User: Which surface does this antibody Fv cover on toxin RelG from Cyanobacteriota?

Target: MDYSIKISKSVQKQIDNLPNPIKSRILEKIKDLSIEPRPSGVVELKNSDYEYRLPVGDYRVRYEIDDPKQAILILQCKHRKDVYR

Starting design: VH: QVQLVQSGAEVKKPGSSVKVSCKASGGSFIIYGYSWVRQAPGQGLEWMGGIYLLLDVTNYAQKFQGRVTITADESTSTAYMELSSLRSEDTAVYYCARHNLYFDSKKDKGSYGMEIWGQGTTVTVSS VL: QSALTQPASVSASPGQSITISCTGTSSDIGGYNGVSWYQQHPGKAPKLLIFDVSKRASGVSHRFSGSKSGNTASLTISGLQAEDEADYYCASYTEEVRFVFGTGTKVTVL

Computed backbone of the complex, before any changes:
């Protein structure tokens, strides 16, 4: 049972600017979310059961899950240093 | 600075096949959709099909179902369109185009358009 | 899947406004907000003007505007200029990676 994956405009820009090889790893992990939306190592955010942060090396992928629609929206992909800015 | 560069012009005999390539430079290949659009001499634009690797989606216009195959190679950032059983009516310019596919969660809807186009590939089918 | 219907041609003098219609069904234009418009000069690839019914692509003049009512989308070109003489196509996005084009409209600047 596969979830659809949707990417925000800002994430398209963020991914376009990633260096290889981290870009390839991040894209692979994003594709894997379609099969397993809550992989091991993911961090649930806020008071909500639907926003998560997935670590990939020094980067963090923030996304939300809509289980009724079986959809995942990728909201952010940043280096973890940029979280403290 | 994103460019789509297509393979060169082809001359084919009826009954044969043609495979046109579309290499994307710049951007991240799998997060965009790619369409193939053709235009016969003096005619309008005709959508043939498209591919979006992130979602494993490939769709074809009904008219071309069974004759067209659209594939992509992530490692070379190249999309392909193969049209089989060629006839003279398939003489046309074949374009690839990249869709901007993004979602605005606040409005619960997508945003779509074929923003980047290749230069076109002329395919001539002659007896 | 039928092409969207456009008028074959439209003409007007410089400085005037024209409107190009694009008529589909409830299964495409009527049911989705993925309408886009393309300009094509002879021998050139198409250029995106409008997407999502009314949003202008980057660098596109504010003289181009788009709208939709029911099953009909419209492109308006105000302040017509000689360089606007071209073919214009609408397209409708109906589901993931699926488009249908209109029949095309030749715009002539008199």
């Amino acid at each position: 049972m596969d979830y659809s994956i949707k990417i925000s405009k800002s994430v398209q820009k963020q991914i376009d600017n990633l260096p290889n090889p981290i870009k390839s790893r991040i894209l692979e992990k994003i594709k894997d979310l379609s099969i397993e939306p809550r992989p091991s190592g993911v961090v649930e955010l806020k008071n909500s059961d639907y926003e998560y942060r997935l670590p990939v090396g020094d980067y963090r992928v923030r996304y939300e899950i809509d289980d009724p629609k079986q959809a995942i929206l990728i909201l952010q992909c940043k280096h973890r240093k940029d979280v403290y800015r | 600075q994103v460019q789509l560069v297509q393979s060169g012009a082809e001359v084919k005999k009826p009954g044969s096949s043609v495979k046109v390539s579309c290499k994307a430079s710049g951007g991240s290949f799998i997060i965009y959709g790619y369409s193939w659009v053709r235009q016969a001499p003096g005619q309008g634009l005709e959508w043939m099909g498209g591919i979006y690797l992130l979602l494993d989606v490939t769709n074809y216009a009904q008219k071309f179902q069974g004759r067209v195959t659209i594939t992509a190679d992530e490692s070379t950032s190249t999309a392909y369109m193969e049209l089989s059983s060629l006839r003279s009516e398939d003489t046309a310019v074949y374009y690839c185009a990249r869709h901007n596919l993004y979602f605005d969660s606040k409005k619960d809807k997508g945003s779509y358009g074929m923003e980047i186009w290749g230069q076109g590939t002329t395919v001539t089918v002659s007896s | 899947q039928s092409a969207l219907t456009q008028p074959a041609s439209v003409s007007a003098s410089p400085g005037q406004s024209i409107t190009i219609s694009c008529t589909g069904t409830s299964s495409d234009i009527g049911g989705y907000n993925g309408v886009s418009w393309y300009q094509q000069h002879p021998g050139k690839a198409p250029k995106l003007l409008i997407f999502d019914v009314s949003k202008r692509a980057s660098g596109v003049s504010h003289r181009f505007s788009g709208s939709k009512s029911g099953n009909t989308a419209s492109l308006t070109i105000s302040g017509l200029q000689a360089e606007d003489e071209a073919d214009y196509y609408c397209a409708s996005y109906t589901e993931e990676v699926r488009f249908v084009f209109g029949t095309g409209t030749k715009v002539t600047v008199l």

Model: Its heavy-chain loops cover the strand from Ser4 to Ile7, nearby Leu73, and helices bearing Gln12, Asp16, Leu27 and Lys31. Every structure and binding verdict here is computed, not measured. H: and L: mark the binder's heavy and light chains, each numbered sequentially; target residues have no prefix. Each candidate is compared with the reference, the best design so far.

User: What does isoleucine in place of H:Leu55 do?

Model: It scores above the start and becomes the reference. This CDR-H2 residue keeps its hydrophobic contact with Ile5 but leaves Ser4, so the contacts don't explain the gain.

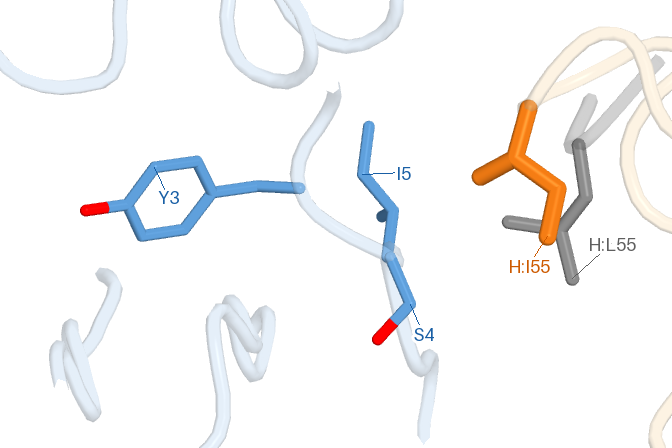
Isoleucine replacing H:Leu55 near Ser4 and Ile5, with the old side chain gray, the new orange and the target blue. Throughout, dashed lines are the polar contacts of just the one model drawn; a bond that most other predictions lack is treated as absent in the text.

User: And arginine in place of H:Tyr32, with histidine in place of H:Lys109?

Model: The pair is predicted to improve binding and is kept. In CDR-H1, arginine still lies against Gln12 and turns a hydrogen bond with Asp16 into a salt bridge. In CDR-H3, histidine reaches Lys69, perhaps helped by shedding lysine's positive charge. Either could be responsible.

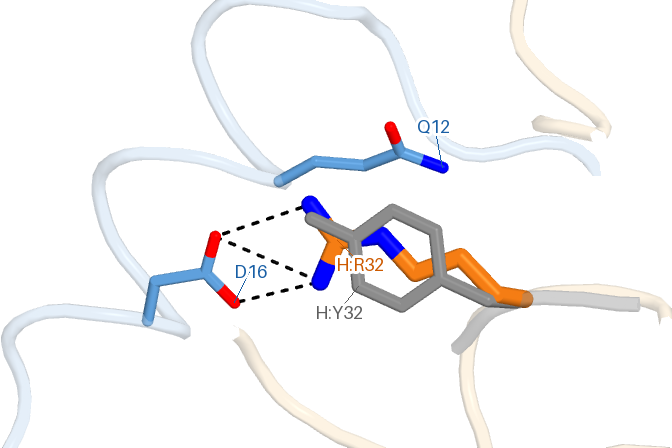
Arginine replacing H:Tyr32, with Gln12 and Asp16.

User: Threonine in place of H:Ser28, and histidine in place of H:Ser111?

Model: This candidate is expected to enhance affinity and takes over as the reference. Threonine preserves serine's hydrogen bonds to Asp16, adds one to Lys23, and nestles against Ile15 and Lys23, plausibly through its extra methyl. Position 111 makes no steady contact either way, though an indirect contribution is possible.

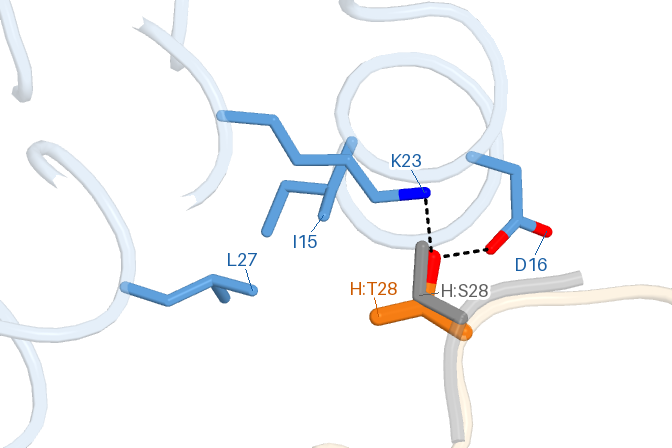
Threonine replacing H:Ser28, with Ile15, Asp16 and Lys23.

User: What about leucine in place of H:Thr58 and asparagine in place of H:Gly110?

Model: It scores about level, so the reference stands. Position 58 stays clear of the target and asparagine only grazes Lys6. H:Lys106 loses its Glu51 salt bridge and Leu75 contact, suggesting these are dispensable.

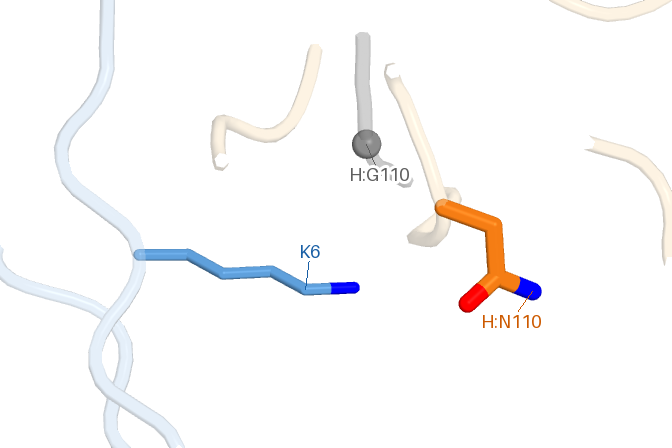
Asparagine replacing H:Gly110 near Lys6, with the old binder overlaid on the new pose.

User: Lysine in place of H:Leu101, plus tyrosine in place of H:Lys106?

Model: Predicted binding is severely impaired, and no reliable pose emerges. Leucine brushed Ile7 and Gln12, where a charge may be unwelcome. Tyrosine cannot form the Glu51 salt bridge, though the previous candidate tolerated that loss.

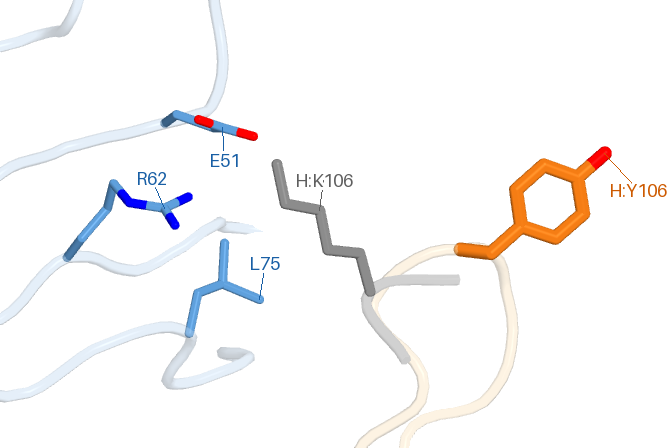
Tyrosine replacing H:Lys106 near Glu51, Arg62 and Leu75, overlaid on the earlier pose.

User: How about valine in place of H:Ile31 and phenylalanine in place of H:Arg32?

Model: That scores far below the reference. The shorter valine holds Ile7 but no longer reaches Gln12 or Ile15. Phenylalanine keeps Gln12 but cannot pair with Asp16. Both losses may matter.

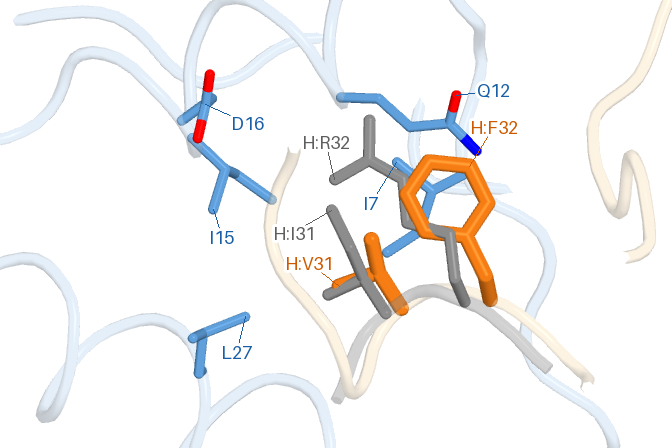
Valine replacing H:Ile31 and phenylalanine replacing H:Arg32, with Ile7, Gln12, Ile15 and Asp16.

User: Arginine in place of H:Leu54, with tyrosine in place of H:Phe103?

Model: Expected affinity falls sharply, with no trustworthy pose. Leucine sat against Ile5, Ile30 and Lys31, where arginine may meet both nonpolar surface and a like charge. Phenylalanine covered Lys6 through Ser8, Leu73 and Leu75, which may leave little room for a hydroxyl.

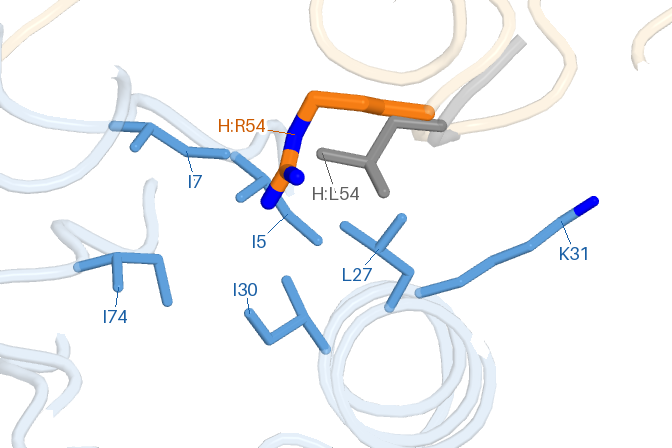
Arginine replacing H:Leu54 near Ile5, Ile30 and Lys31, overlaid on the earlier pose.

User: Methionine in place of H:Tyr52, and asparagine in place of L:Glu96?

Model: Together they are predicted to impair binding. Methionine lacks the hydroxyl for tyrosine's hydrogen bond to the Ile5 backbone, and the light chain loses a faint touch on Ser4. The hydrogen bond seems the likelier cost.

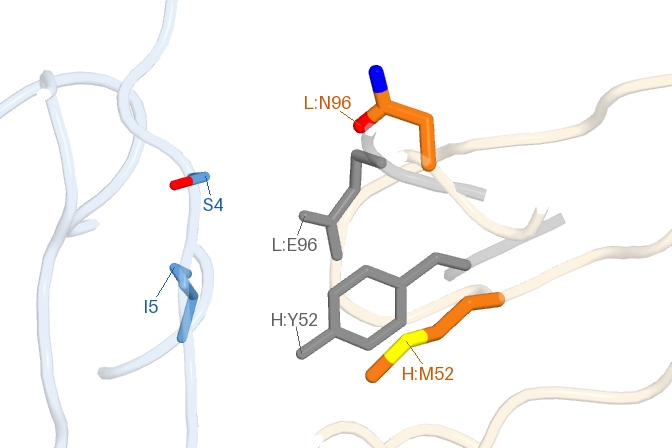
Methionine replacing H:Tyr52 and asparagine replacing L:Glu96, with Ser4 and Ile5.

User: Proline in place of H:Leu53, alongside asparagine in place of H:Gly110?

Model: This scores above the reference and replaces it. Leucine only skimmed Lys31, and neither new residue steadily touches the target. Elsewhere, H:His109 gains packing on Lys6 and H:Tyr112 on Lys9, while some other contacts lapse. Proline may stiffen CDR-H2, but the cause is unclear.

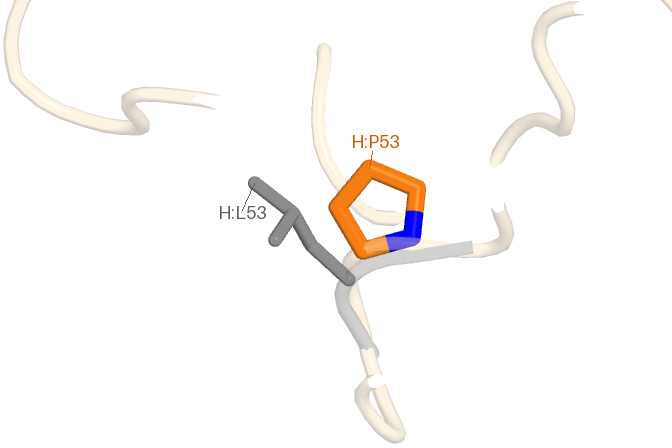
Proline replacing H:Leu53, with no target residue close enough to draw.

User: What does phenylalanine in place of H:Thr28 do?

Model: It is predicted to impair binding greatly, leaving the pose uncertain. The ring cannot make threonine's side-chain hydrogen bonds to Asp16 and Lys23, and may crowd Ile15.

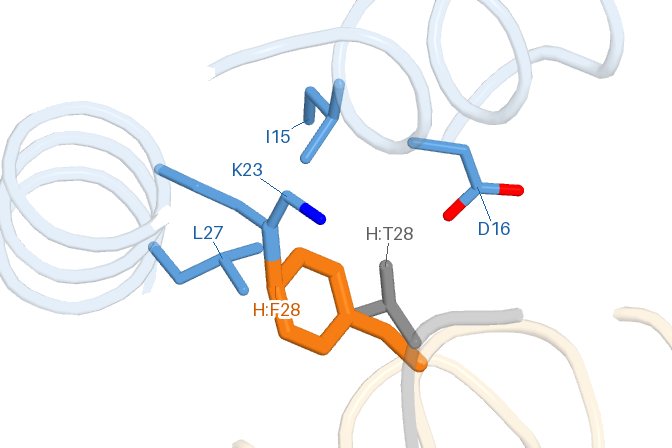
Phenylalanine replacing H:Thr28, with Ile15, Asp16 and Lys23.

User: And leucine in place of H:Thr28, with threonine in place of H:Leu101?

Model: The candidate scores far below the reference and has no dependable pose. Position 28 again loses its hydroxyl, a plausible cause, although changing the leucine that skirted Lys6, Ile7 and Gln12 may contribute.

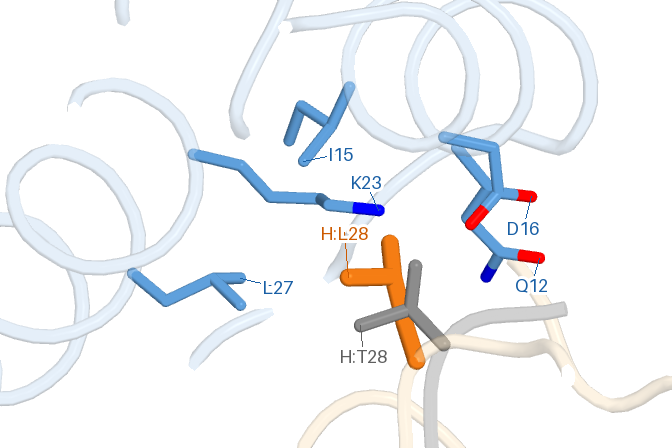
Leucine replacing H:Thr28, with Ile15, Asp16 and Lys23.

User: Methionine in place of H:Tyr52, now with tyrosine in place of H:Leu101?

Model: These are expected to reduce affinity. Position 101 gains a backbone hydrogen bond to Gln12, but the bond to Ile5 disappears again and H:Phe103 leaves Ile7 and Ile74. The repeated decline points toward H:Tyr52 without isolating it.

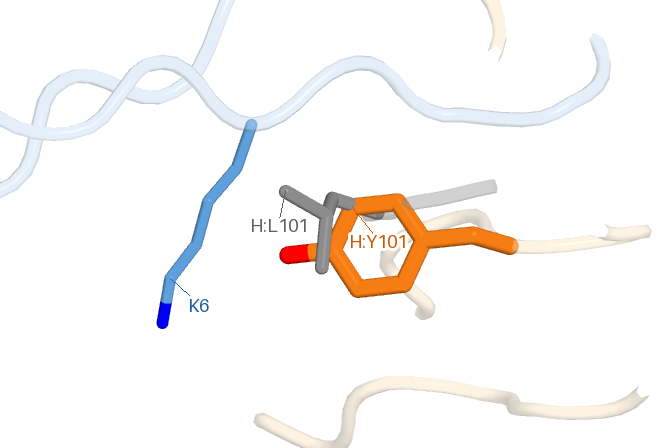
Tyrosine replacing H:Leu101, beside Lys6.

User: Lysine in place of H:Gly27 and glutamine in place of H:Leu54?

Model: Binding is predicted to be badly impaired, with no credible pose. Glycine just brushed Asp16 and may give CDR-H1 needed flexibility. Glutamine puts a polar amide where leucine met Ile5 and Lys31.

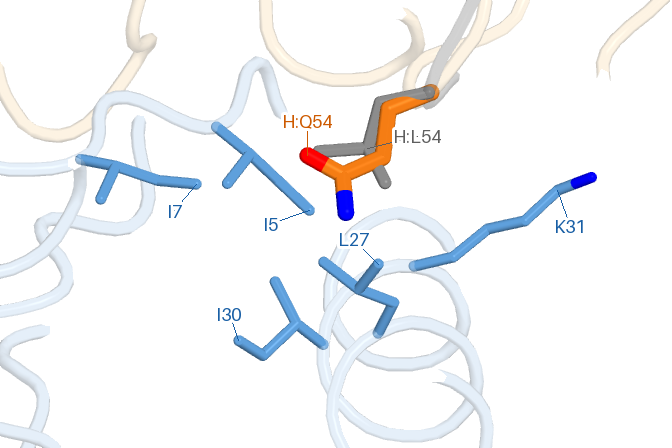
Glutamine replacing H:Leu54 near Ile5 and Lys31, overlaid on the earlier pose.

User: Tryptophan in place of both H:Thr28 and H:Leu54?

Model: It scores far lower, and the pose is unresolved. Threonine's hydroxyl beside Asp16 is gone, and the large rings may overfill both that site and leucine's niche by Ile5 and Lys31.

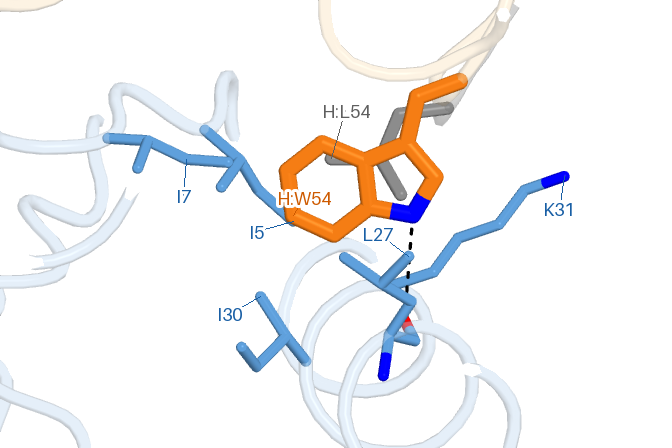
Tryptophan replacing H:Leu54, with Ile5, Ile30 and Lys31.

User: Isoleucine in place of H:Leu54, with asparagine in place of H:Tyr102?

Model: Expected affinity is essentially unchanged, so the reference stays. Isoleucine trades Ile5 for Ile30 and retains Lys31, suggesting a similarly sized hydrophobe fits, though H:Asp56 loses its salt bridge to Lys31. Asparagine gives up only tyrosine's glancing contacts.

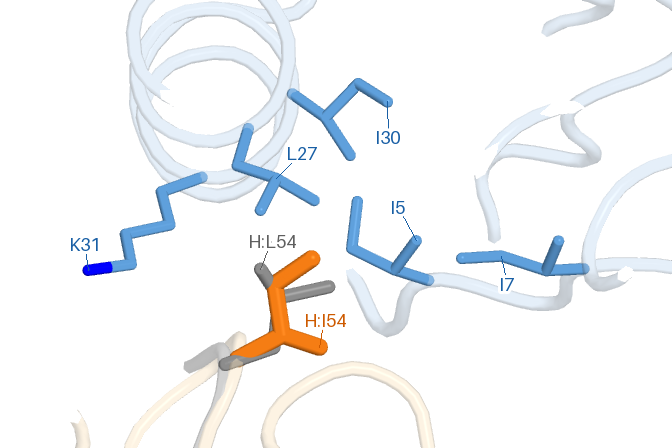
Isoleucine replacing H:Leu54, with Ile5, Ile30 and Lys31.

User: Arginine in place of H:Asn100, plus glycine in place of H:Tyr102?

Model: This candidate scores below the reference. Asparagine lightly touched Gln12, whereas arginine brings positive charge near Lys9, probably causing repulsion. Glycine still grazes Ile7 and Gln12 but may loosen CDR-H3.

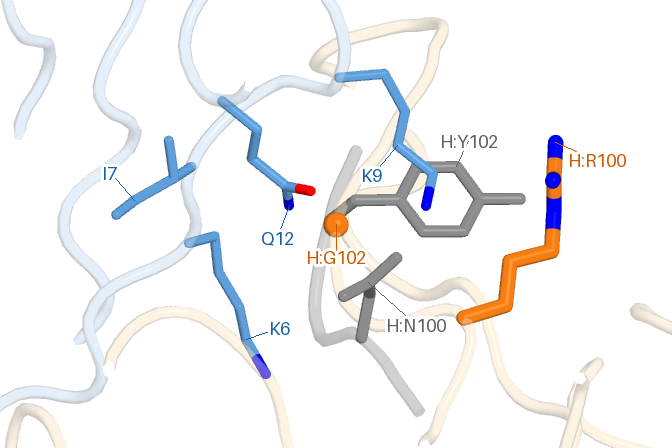
Arginine replacing H:Asn100 and glycine replacing H:Tyr102, with Ile7, Lys9 and Gln12.

User: Arginine in place of H:Gly27, with tyrosine in place of H:Arg32?

Model: The combination is predicted to impair binding. The new arginine rests on Asp16 without a salt bridge, and tyrosine meets Gln12 but forfeits the existing bridge to Asp16. H:Thr28 also loses its packing on Ile15 and Lys23 and its backbone hydrogen bond to Asp16, suggesting a shifted loop.

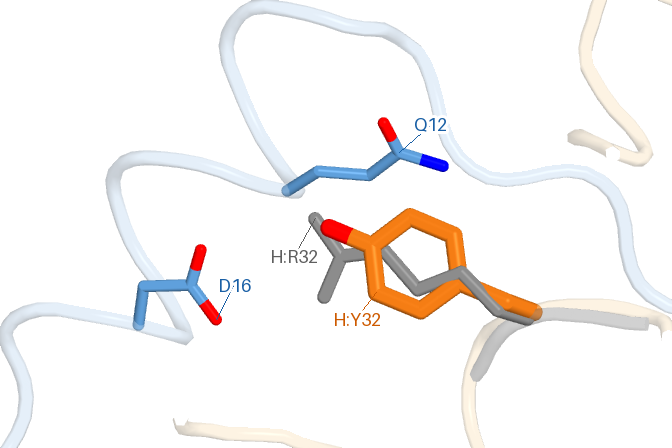
Tyrosine replacing H:Arg32, with Gln12 and Asp16.

User: Which design comes out best, and what does this target want?

Model: The best carries H:Thr28, H:Arg32, H:Pro53, H:Ile55, H:His109, H:Asn110 and H:His111. It scores far above the start, with a confidently predicted interface.

Final design: VH: QVQLVQSGAEVKKPGSSVKVSCKASGGTFIIRGYSWVRQAPGQGLEWMGGIYPLIDVTNYAQKFQGRVTITADESTSTAYMELSSLRSEDTAVYYCARHNLYFDSKKDHNHYGMEIWGQGTTVTVSS VL: QSALTQPASVSASPGQSITISCTGTSSDIGGYNGVSWYQQHPGKAPKLLIFDVSKRASGVSHRFSGSKSGNTASLTISGLQAEDEADYYCASYTEEVRFVFGTGTKVTVL

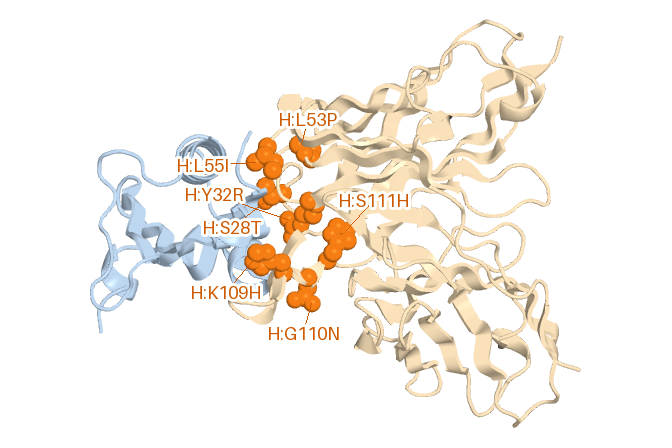
The whole final complex, target pale blue and binder pale orange, with side chains that differ from the start as orange spheres.

The predictions favor polar partners around Asp16: a small hydroxyl residue at H:28 and arginine at H:32. They favor aliphatic packing from H:Ile31 on Ile7 and Ile15, leucine or isoleucine at H:54 by Lys31, and H:Ile55 on Ile5. H:Tyr52 hydrogen-bonds to the Ile5 backbone, while H:Phe103 spans the strands bearing Lys6 and Leu73.

They disfavor large hydrophobes at H:28, polar or oversized residues at H:54, long basic side chains at H:27, and added positive charge at H:100 or H:101. Most of these lessons come from paired replacements and remain tentative; only the gain from H:Ile55 and the loss from H:Phe28 are isolated.